The starting design was a 66-residue helical minibinder directed at a nuclear transport factor 2 family protein from an unclassified Chloroflexota bacterium. All structures and changes in binding described here were computed, and none was checked by experiment.

Target sequence: MADNRTIVEQYLLAMSKNDIEAQERLLSDDFVEEYPQSGERIRGKDNRRGIIENYPGGTPQEASESGPSPKPPVITGAGDRFTATGQIKYPNGETWHAISLIEIRDGKINKLTSYFAAPFEAPAWRAPYVEKAAAGAQAR

Starting design: QSLIEKIGEDEYIAAKVAFQQYKEAKKRGDEELAIRLFSIFKALAHGMTPEERRKALEELKEILRQ

Predicted structure:
Amino acid sequence: MADNRTIVEQYLLAMSKNDIEAQERLLSDDFVEEYPQSGERIRGKDNRRGIIENYPGGTPQEASESGPSPKPPVITGAGDRFTATGQIKYPNGETWHAISLIEIRDGKINKLTSYFAAPFEAPAWRAPYVEKAAAGAQAR
Amino acid sequence: QSLIEKIGEDEYIAAKVAFQQYKEAKKRGDEELAIRLFSIFKALAHGMTPEERRKALEELKEILRQ
Repeated sequence: MADNRTIVEQYLLAMSKNDIEAQERLLSDDFVEEYPQSGERIRGKDNRRGIIENYPGGTPQEASESGPSPKPPVITGAGDRFTATGQIKYPNGETWHAISLIEIRDGKINKLTSYFAAPFEAPAWRAPYVEKAAAGAQAR
Repeated sequence: QSLIEKIGEDEYIAAKVAFQQYKEAKKRGDEELAIRLFSIFKALAHGMTPEERRKALEELKEILRQ
């Protein structure tokens, strides 16, 4: 009998392999995924599969053209609630951040809440309080 | 109906066209254009703000006119 952390690990492994059938076996029948940034809700496995299969440029994995091995996600949490954080490197040089809140009920994932954060240039007003990674940053 | 009119009317087609153009630019070794086109594709495919999607679409149209 798999504990809930193992279920999360199995789900994320299936995601990394683009194994949709394995992913769906870990989702409940009343599964929901929310994208708070757009206000979208994906109700059910069939709608989720539709997004994956109809992604412009091929599947999301094919369209990302990320490196040969994505970094493993960082998983935190216990009980029936977990958070997974990871990065997606795209061919345009951008590293996006992915965050998913994962809820489990009766040994299945019944809810995901997912955020996909694009990089952006740091606003200038914060410069005195932060360090910049860019080579042009000057010591004070 | 021209390709430019089609992408103006259907953002799914626009995203697919942007990705196709990205692949062609990569194949030609035009790295600056490829980076630009992938950024356009991302904006259209992931639903950035309406303003960002509109800018990406207009930029794609400009590229196709050349």

The binder presented its second and third helices to a surface made largely of target loops. From helix 2, Tyr12 hydrogen-bonded to the backbone of target Asn54 and joined Ala15 and Lys16 around target Pro56. Phe19 lay against target Gly57 and Ala63, and Tyr22 against target Glu65 and Pro91.

From helix 3, Phe38 covered target Tyr90, Pro91 and Asn92, while Phe41 met target Tyr55, Pro56 and Ala63. Ser39 and His46 hydrogen-bonded to target Asn92 and Tyr55, respectively. Lys42 rested on target Tyr90 and Trp96, and the loop residue Met48 also reached that tryptophan.

Each step edited the baseline, meaning the best design so far, and was compared with it.

## Step 1

Ala15→Leu/Phe19→Met/Phe38→Tyr was predicted to weaken binding greatly. The variant could not be placed reliably on the target, so its contacts were unknown. Crowding at target Pro56, loss of one ring and a hydroxyl added to another were all possible causes.

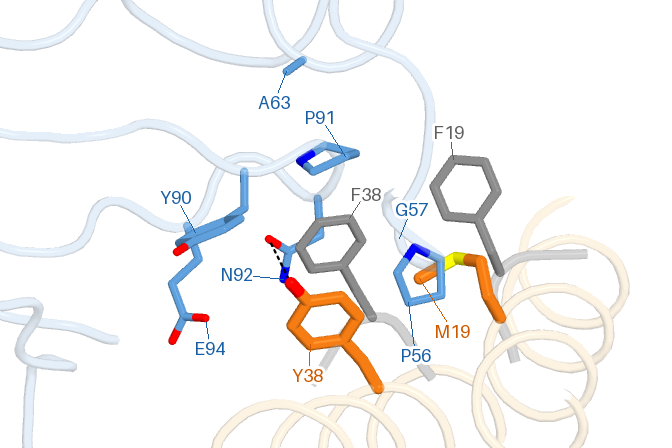
Phe38→Tyr and Phe19→Met near target Pro56, Gly57, Tyr90 and Pro91, with old side chains gray, new ones orange and target residues blue. In every panel, a dashed line is a polar contact in that particular model; the text counts only contacts that most of the models share.

## Step 2

A large loss of binding was predicted for Phe38→Met/Phe41→Met, and no dependable pose emerged. Methionine is hydrophobic but flexible, and may have been a poor substitute for the flat rings against target Pro91 and Pro56.

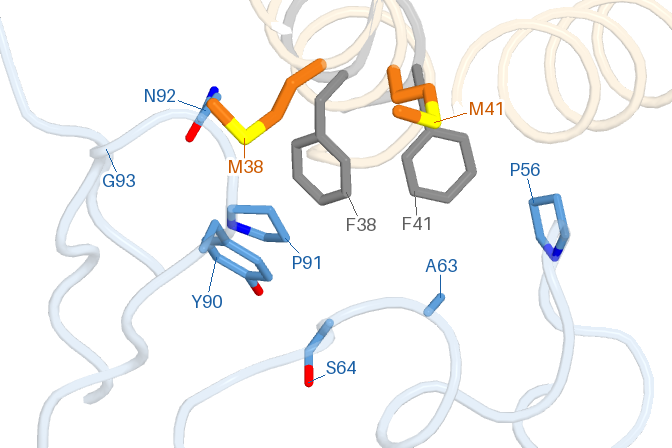
Phe38→Met and Phe41→Met, overlaid on the baseline pose, near target Pro56, Ala63, Tyr90 and Pro91.

## Step 3

Phe19→Leu/Lys23→Gly was predicted to weaken binding sharply, leaving the pose uncertain. Lys23 had only grazed target Glu65, but glycine can destabilize a helix, and leucine offered less surface to target Gly57 and Ala63.

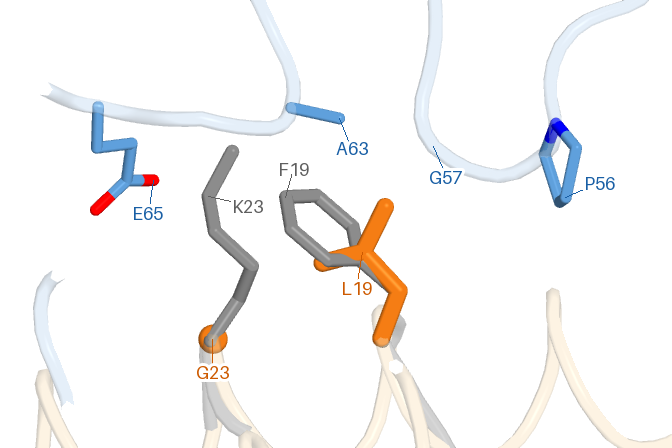
Phe19→Leu and Lys23→Gly, overlaid on the baseline pose, near target Gly57, Ala63 and Glu65.

## Step 4

Tyr12→His/Ser39→Asn was predicted to strengthen binding and became the baseline. His12 preserved the hydrogen bond to the target Asn54 backbone and the contact with Pro56, and now also nestled against Asn54. Asn39 kept the bond to target Asn92. Elsewhere, Phe19 reached target Glu62, while Phe41 left target Ala63 and Met48 left target Trp96. The smaller ring may have fitted more closely, but neither edit was tested alone.

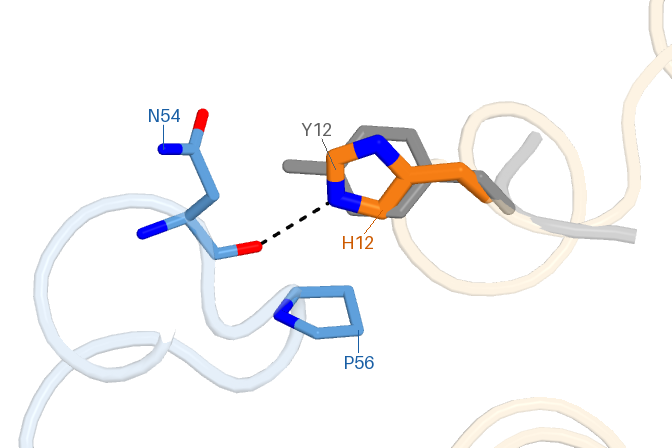
Tyr12→His beside target Asn54 and Pro56.

## Step 5

Phe38→Lys/Lys42→Leu/Ala45→Leu was predicted to weaken binding severely and gave no trustworthy pose. A charge replaced the ring covering target Tyr90 and Pro91, a branched chain faced target Trp96, and bulk was added beside target Pro56. Any of these could have disturbed the fit.

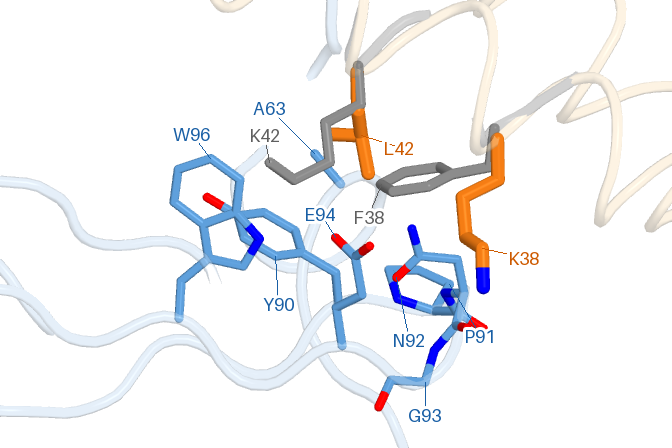
Phe38→Lys and Lys42→Leu, overlaid on the baseline pose, near target Tyr90, Pro91 and Trp96.

## Step 6

With Phe19→Leu/Phe41→Leu/His46→Tyr, predicted binding was far weaker and the placement unresolved. Both phenylalanines had touched target Gly57, where the absence of a side chain lets a ring lie close to the backbone. Enlarging His46 may also have upset its hydrogen bond to target Tyr55.

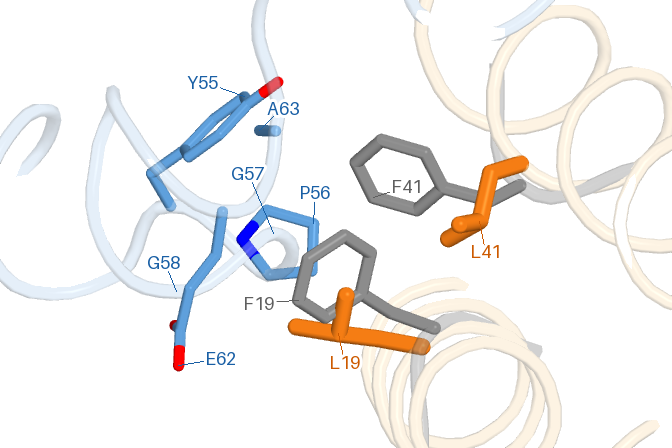
Phe19→Leu and Phe41→Leu, overlaid on the baseline pose, near target Tyr55, Pro56 and Gly57.

## Step 7

Ala15→Gly/Tyr22→Phe was predicted to weaken binding. Phe22 still met target Pro91, but Gly15 hardly reached target Pro56. Phe19 lost target Glu62, while Phe41 regained target Ala63. The missing alanine methyl offered a plausible explanation, although the tyrosine hydroxyl disappeared with it.

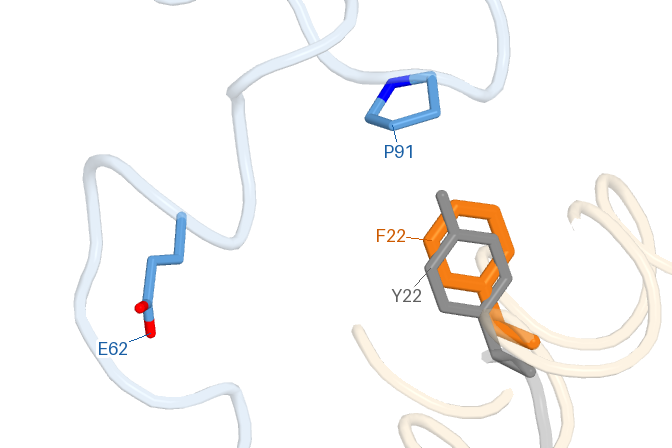
Tyr22→Phe near target Glu62 and Pro91.

## Step 8

Much weaker binding was predicted for Phe19→Gln/Phe38→Arg/His46→Lys, with no reliable model of the complex. Three rings became flexible polar or charged chains, which probably suited the target's proline and tyrosine surfaces poorly.

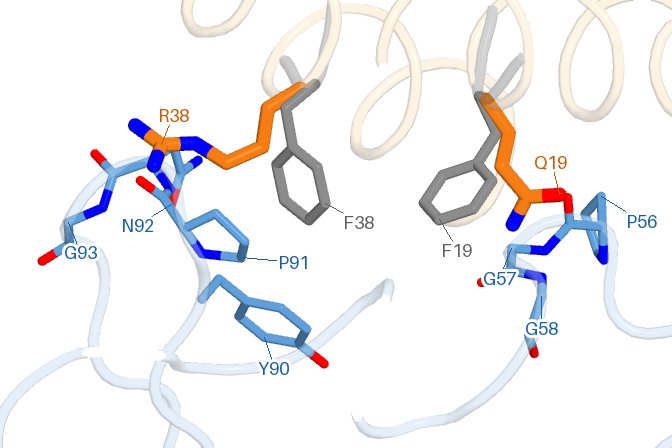
Phe19→Gln and Phe38→Arg, overlaid on the baseline pose, near target Gly57, Tyr90 and Pro91.

## Step 9

Lys16→Phe/Lys42→Trp was predicted to weaken binding substantially, and the binder found no clear position. The slender lysines had lain along target Pro56 and target Tyr90 and Trp96, respectively. Bulky rings may not have fitted one or both spaces.

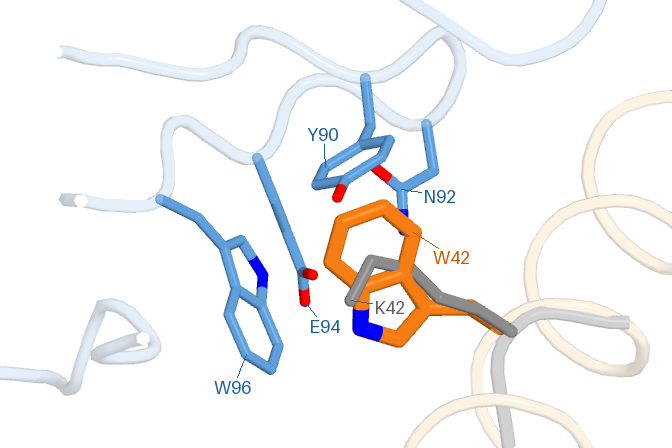
Lys42→Trp, overlaid on the baseline pose, near target Tyr90, Glu94 and Trp96.

## Step 10

For Asn39→Asp/Ala45→Lys, the prediction was a steep loss of binding, without a credible pose. Aspartate lacks the hydrogen-bond donor of asparagine and brought negative charge near target Glu94. Lysine, meanwhile, may have been too large for the place beside target Pro56.

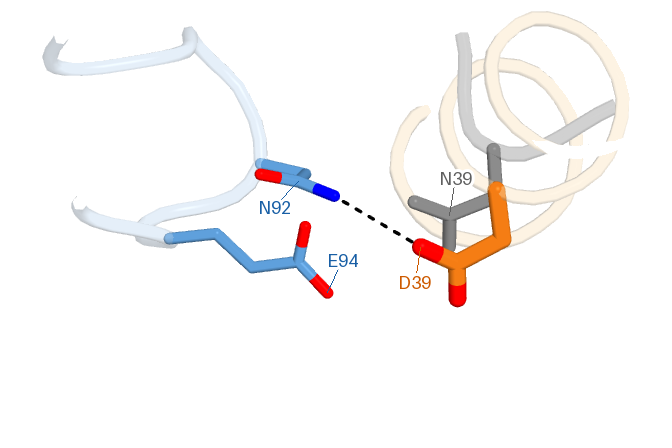
Asn39→Asp near target Asn92 and Glu94.

## Step 11

Phe19→Met/Lys23→Arg/Asn39→Gln was predicted to weaken binding. The pose shifted: Met19 kept target Gly57 but exchanged Glu62 and Ala63 for Pro91, and the longer Gln39 lost the bond to target Asn92. Arg23 hydrogen-bonded to the target Gly57 backbone, and Lys42 left target Tyr90 and formed a salt bridge with Glu94. The new polar contacts apparently did not make up for the lost ones.

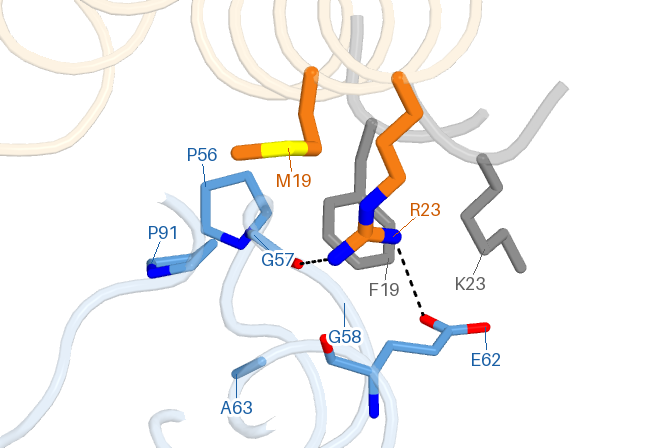
Phe19→Met and Lys23→Arg near target Gly57, Glu62, Ala63 and Pro91.

## Step 12

Stronger binding was predicted for Lys42→Met/Ala56→Gly, which was carried forward. Met42 lay on target Tyr90 and Trp96 as lysine had, and His46 gained contact with that tryptophan. An unbranched, uncharged chain plausibly suited this aromatic patch. Binder position 56, in helix 4, had no lasting target contact in either form, but an indirect effect could not be excluded.

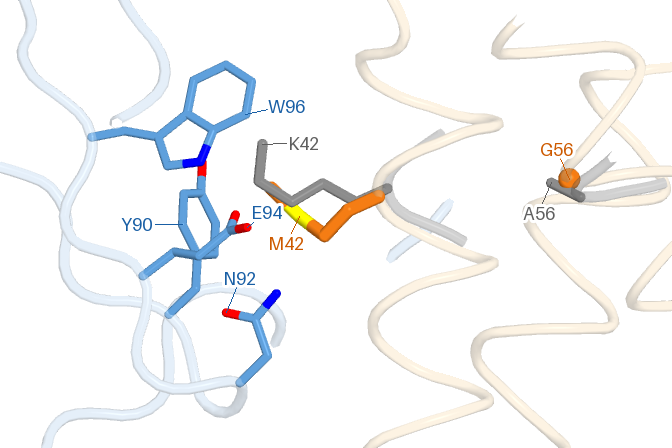
Lys42→Met and Ala56→Gly, with target Tyr90, Glu94 and Trp96.

## Step 13

Phe38→Leu/Phe41→Tyr/His46→Leu was predicted to weaken binding greatly. Leu38 no longer reached target Ala63 or Tyr90, and Tyr22 lost target Pro91. Tyr41 gained a hydrogen bond to the target Pro56 backbone, but both it and Leu46 lost target Tyr55. Uncovering the two target tyrosines probably outweighed the new bond.

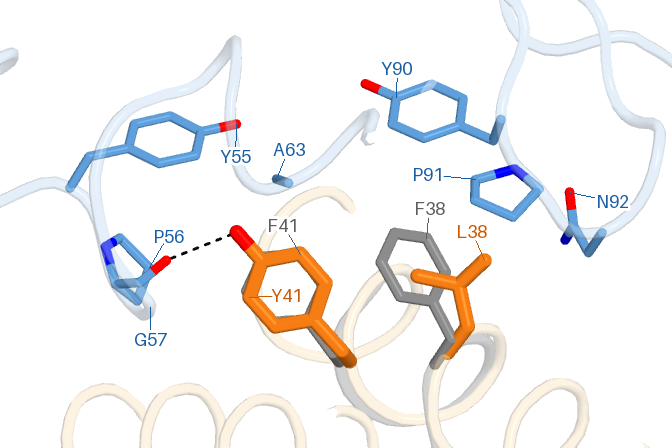
Phe41→Tyr and Phe38→Leu near target Tyr55, Pro56, Tyr90 and Pro91.

## Step 14

Predicted binding weakened sharply with Tyr22→Arg/Phe38→Arg. Arg22 hydrogen-bonded to the target Asn92 backbone and Arg38 formed a salt bridge with target Glu94, but both abandoned target Pro91. Asn39 also lost its bond to target Asn92. Polar pairing, which competes with water, seemed a poor exchange for the aromatic contacts.

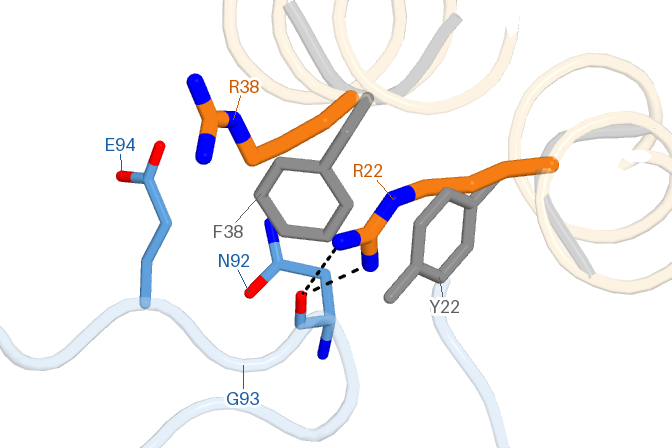
Phe38→Arg and Tyr22→Arg near target Asn92 and Glu94, with the old binder overlaid on the new pose.

## Step 15

Phe19→Met/Lys26→Arg/His46→Ile was predicted to weaken binding. Met19 retained only target Gly57, and neither residue at binder position 26 held a steady contact. Ile46 touched target Trp96 but could not hydrogen-bond to Tyr55, which Phe41 also left. Met48 returned to target Trp96, apparently without compensating.

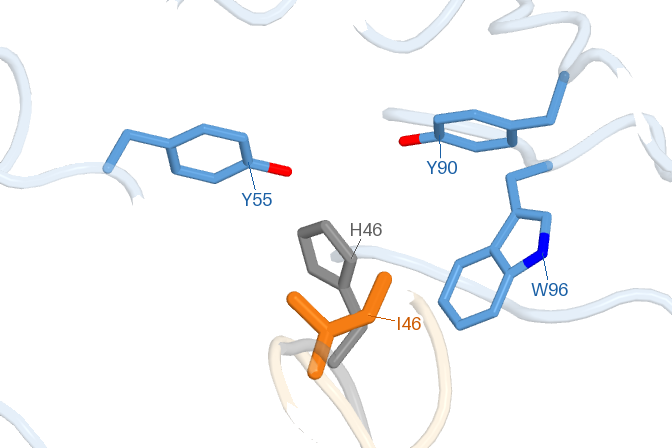
His46→Ile near target Tyr55, Tyr90 and Trp96.

## Step 16

A loss of binding was predicted for Tyr22→Val/Lys26→Met/Phe38→Tyr. Val22 fell short of target Pro91, and Met26 made no lasting contact. Tyr38 kept target Tyr90, Pro91 and Asn92 but lost Ala63. Although Met48 reached target Trp96, thinner coverage around Pro91 and Ala63 may have mattered more.

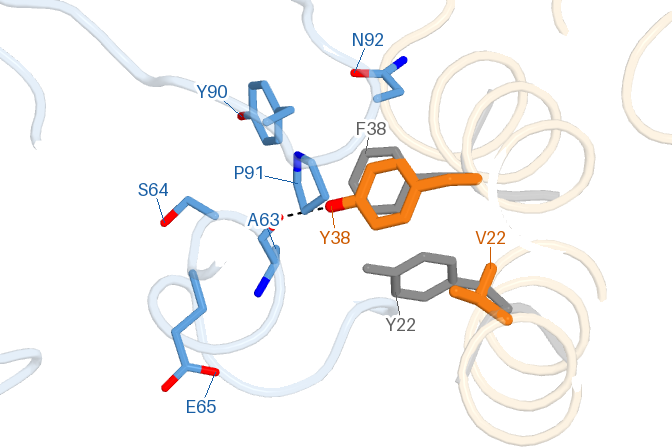
Phe38→Tyr and Tyr22→Val near target Ala63, Tyr90, Pro91 and Asn92.

## Step 17

Ile7→Val/Lys27→Ala/Met48→Pro was predicted to strengthen binding and became the baseline. The contacts did not explain the gain: none of the new residues steadily touched the target, and Met48 had only brushed target Gln37, Phe116 and Ala118. Proline might have stiffened the loop after helix 3.

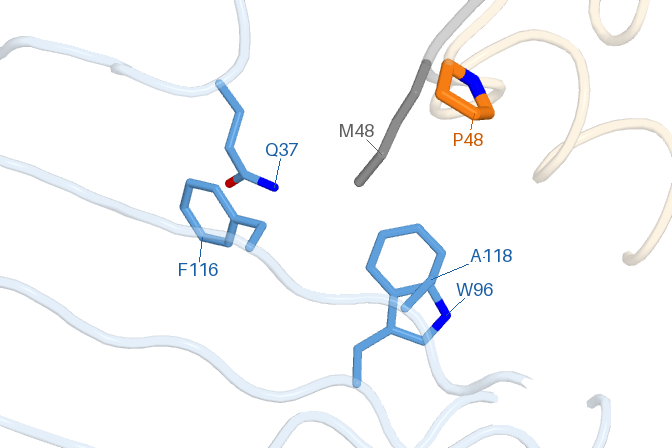
Met48→Pro with target Gln37, Trp96, Phe116 and Ala118.

## Step 18

Phe19→Leu/His46→Asn was predicted to weaken binding considerably. Leu19 kept target Gly57 but lost Glu62 and Ala63. Asn46 still hydrogen-bonded to target Tyr55 yet no longer rested against it, suggesting that the bond alone could not make up for the two missing rings.

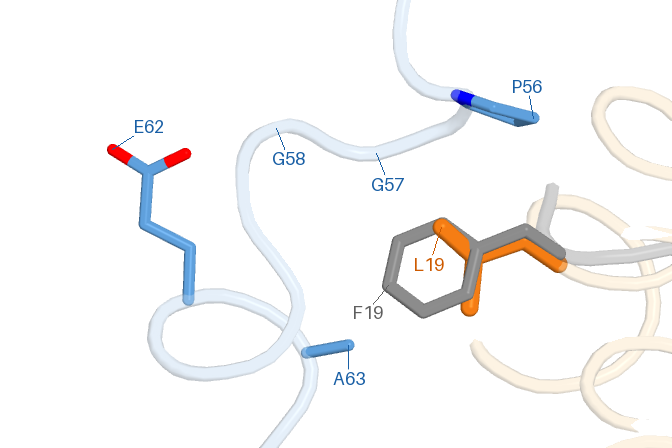
Phe19→Leu near target Gly57, Glu62 and Ala63.

## Step 19

Far weaker binding was predicted for Phe19→Leu/Phe38→Thr/His46→Asn, and no convincing pose was found. Beyond the edits of step 18, which had retained a pose, it placed a short polar residue opposite target Tyr90 and Pro91. This suggested that Phe38 helped to hold the binder in place.

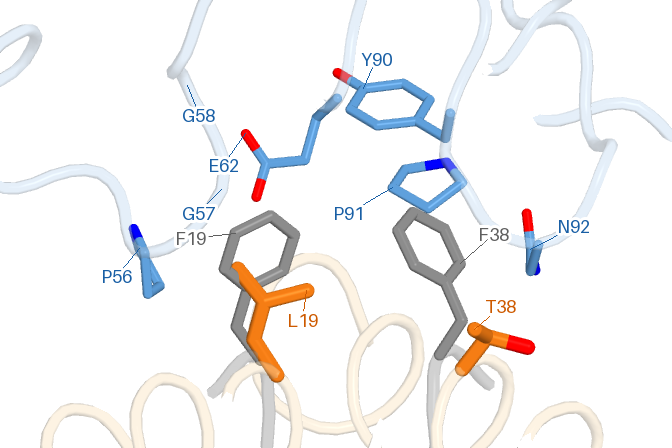
Phe19→Leu and Phe38→Thr near target Gly57, Glu62, Tyr90 and Pro91.

## Final design and target preferences

The best design came from step 17 and carried Ile7→Val/Tyr12→His/Lys27→Ala/Ser39→Asn/Lys42→Met/Met48→Pro/Ala56→Gly. It was predicted to bind far more strongly than the starting design. Its confidently modelled interface also included a salt bridge from Lys26 to target Glu65.

Final design: QSLIEKVGEDEHIAAKVAFQQYKEAKARGDEELAIRLFNIFMALAHGPTPEERRKGLEELKEILRQ

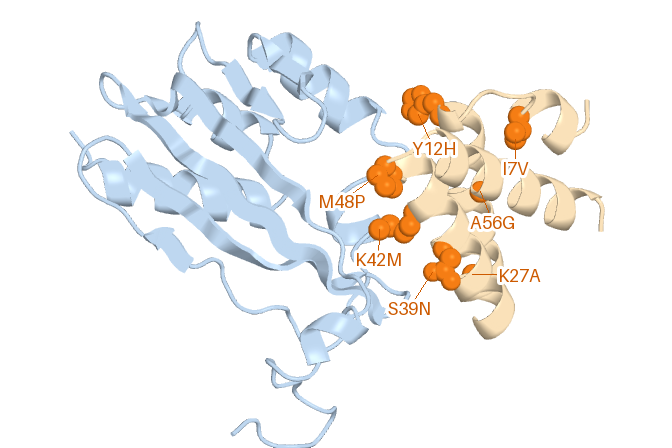
The final complex, with the target pale blue, the binder pale orange and side chains that differ from the start as orange spheres.

Because edits always came in groups, preferences at single positions remained inferences. The predictions favored binder Phe19 and Phe41 against the target's Gly57 loop, with Phe38 and Tyr22 around target Pro91. They favored compact hydrogen-bonding residues opposite target Asn54 and Asn92 (His12 and Asn39), and His46 both bonding to and resting on target Tyr55. Unbranched, neutral Met42 appeared to suit target Tyr90 and Trp96, as small Ala15 and Ala45 did target Pro56.

The predictions disfavored replacing the interface phenylalanines or His46, adding bulk beside target Pro56, and trading aromatic contacts for salt bridges or extra hydrogen bonds.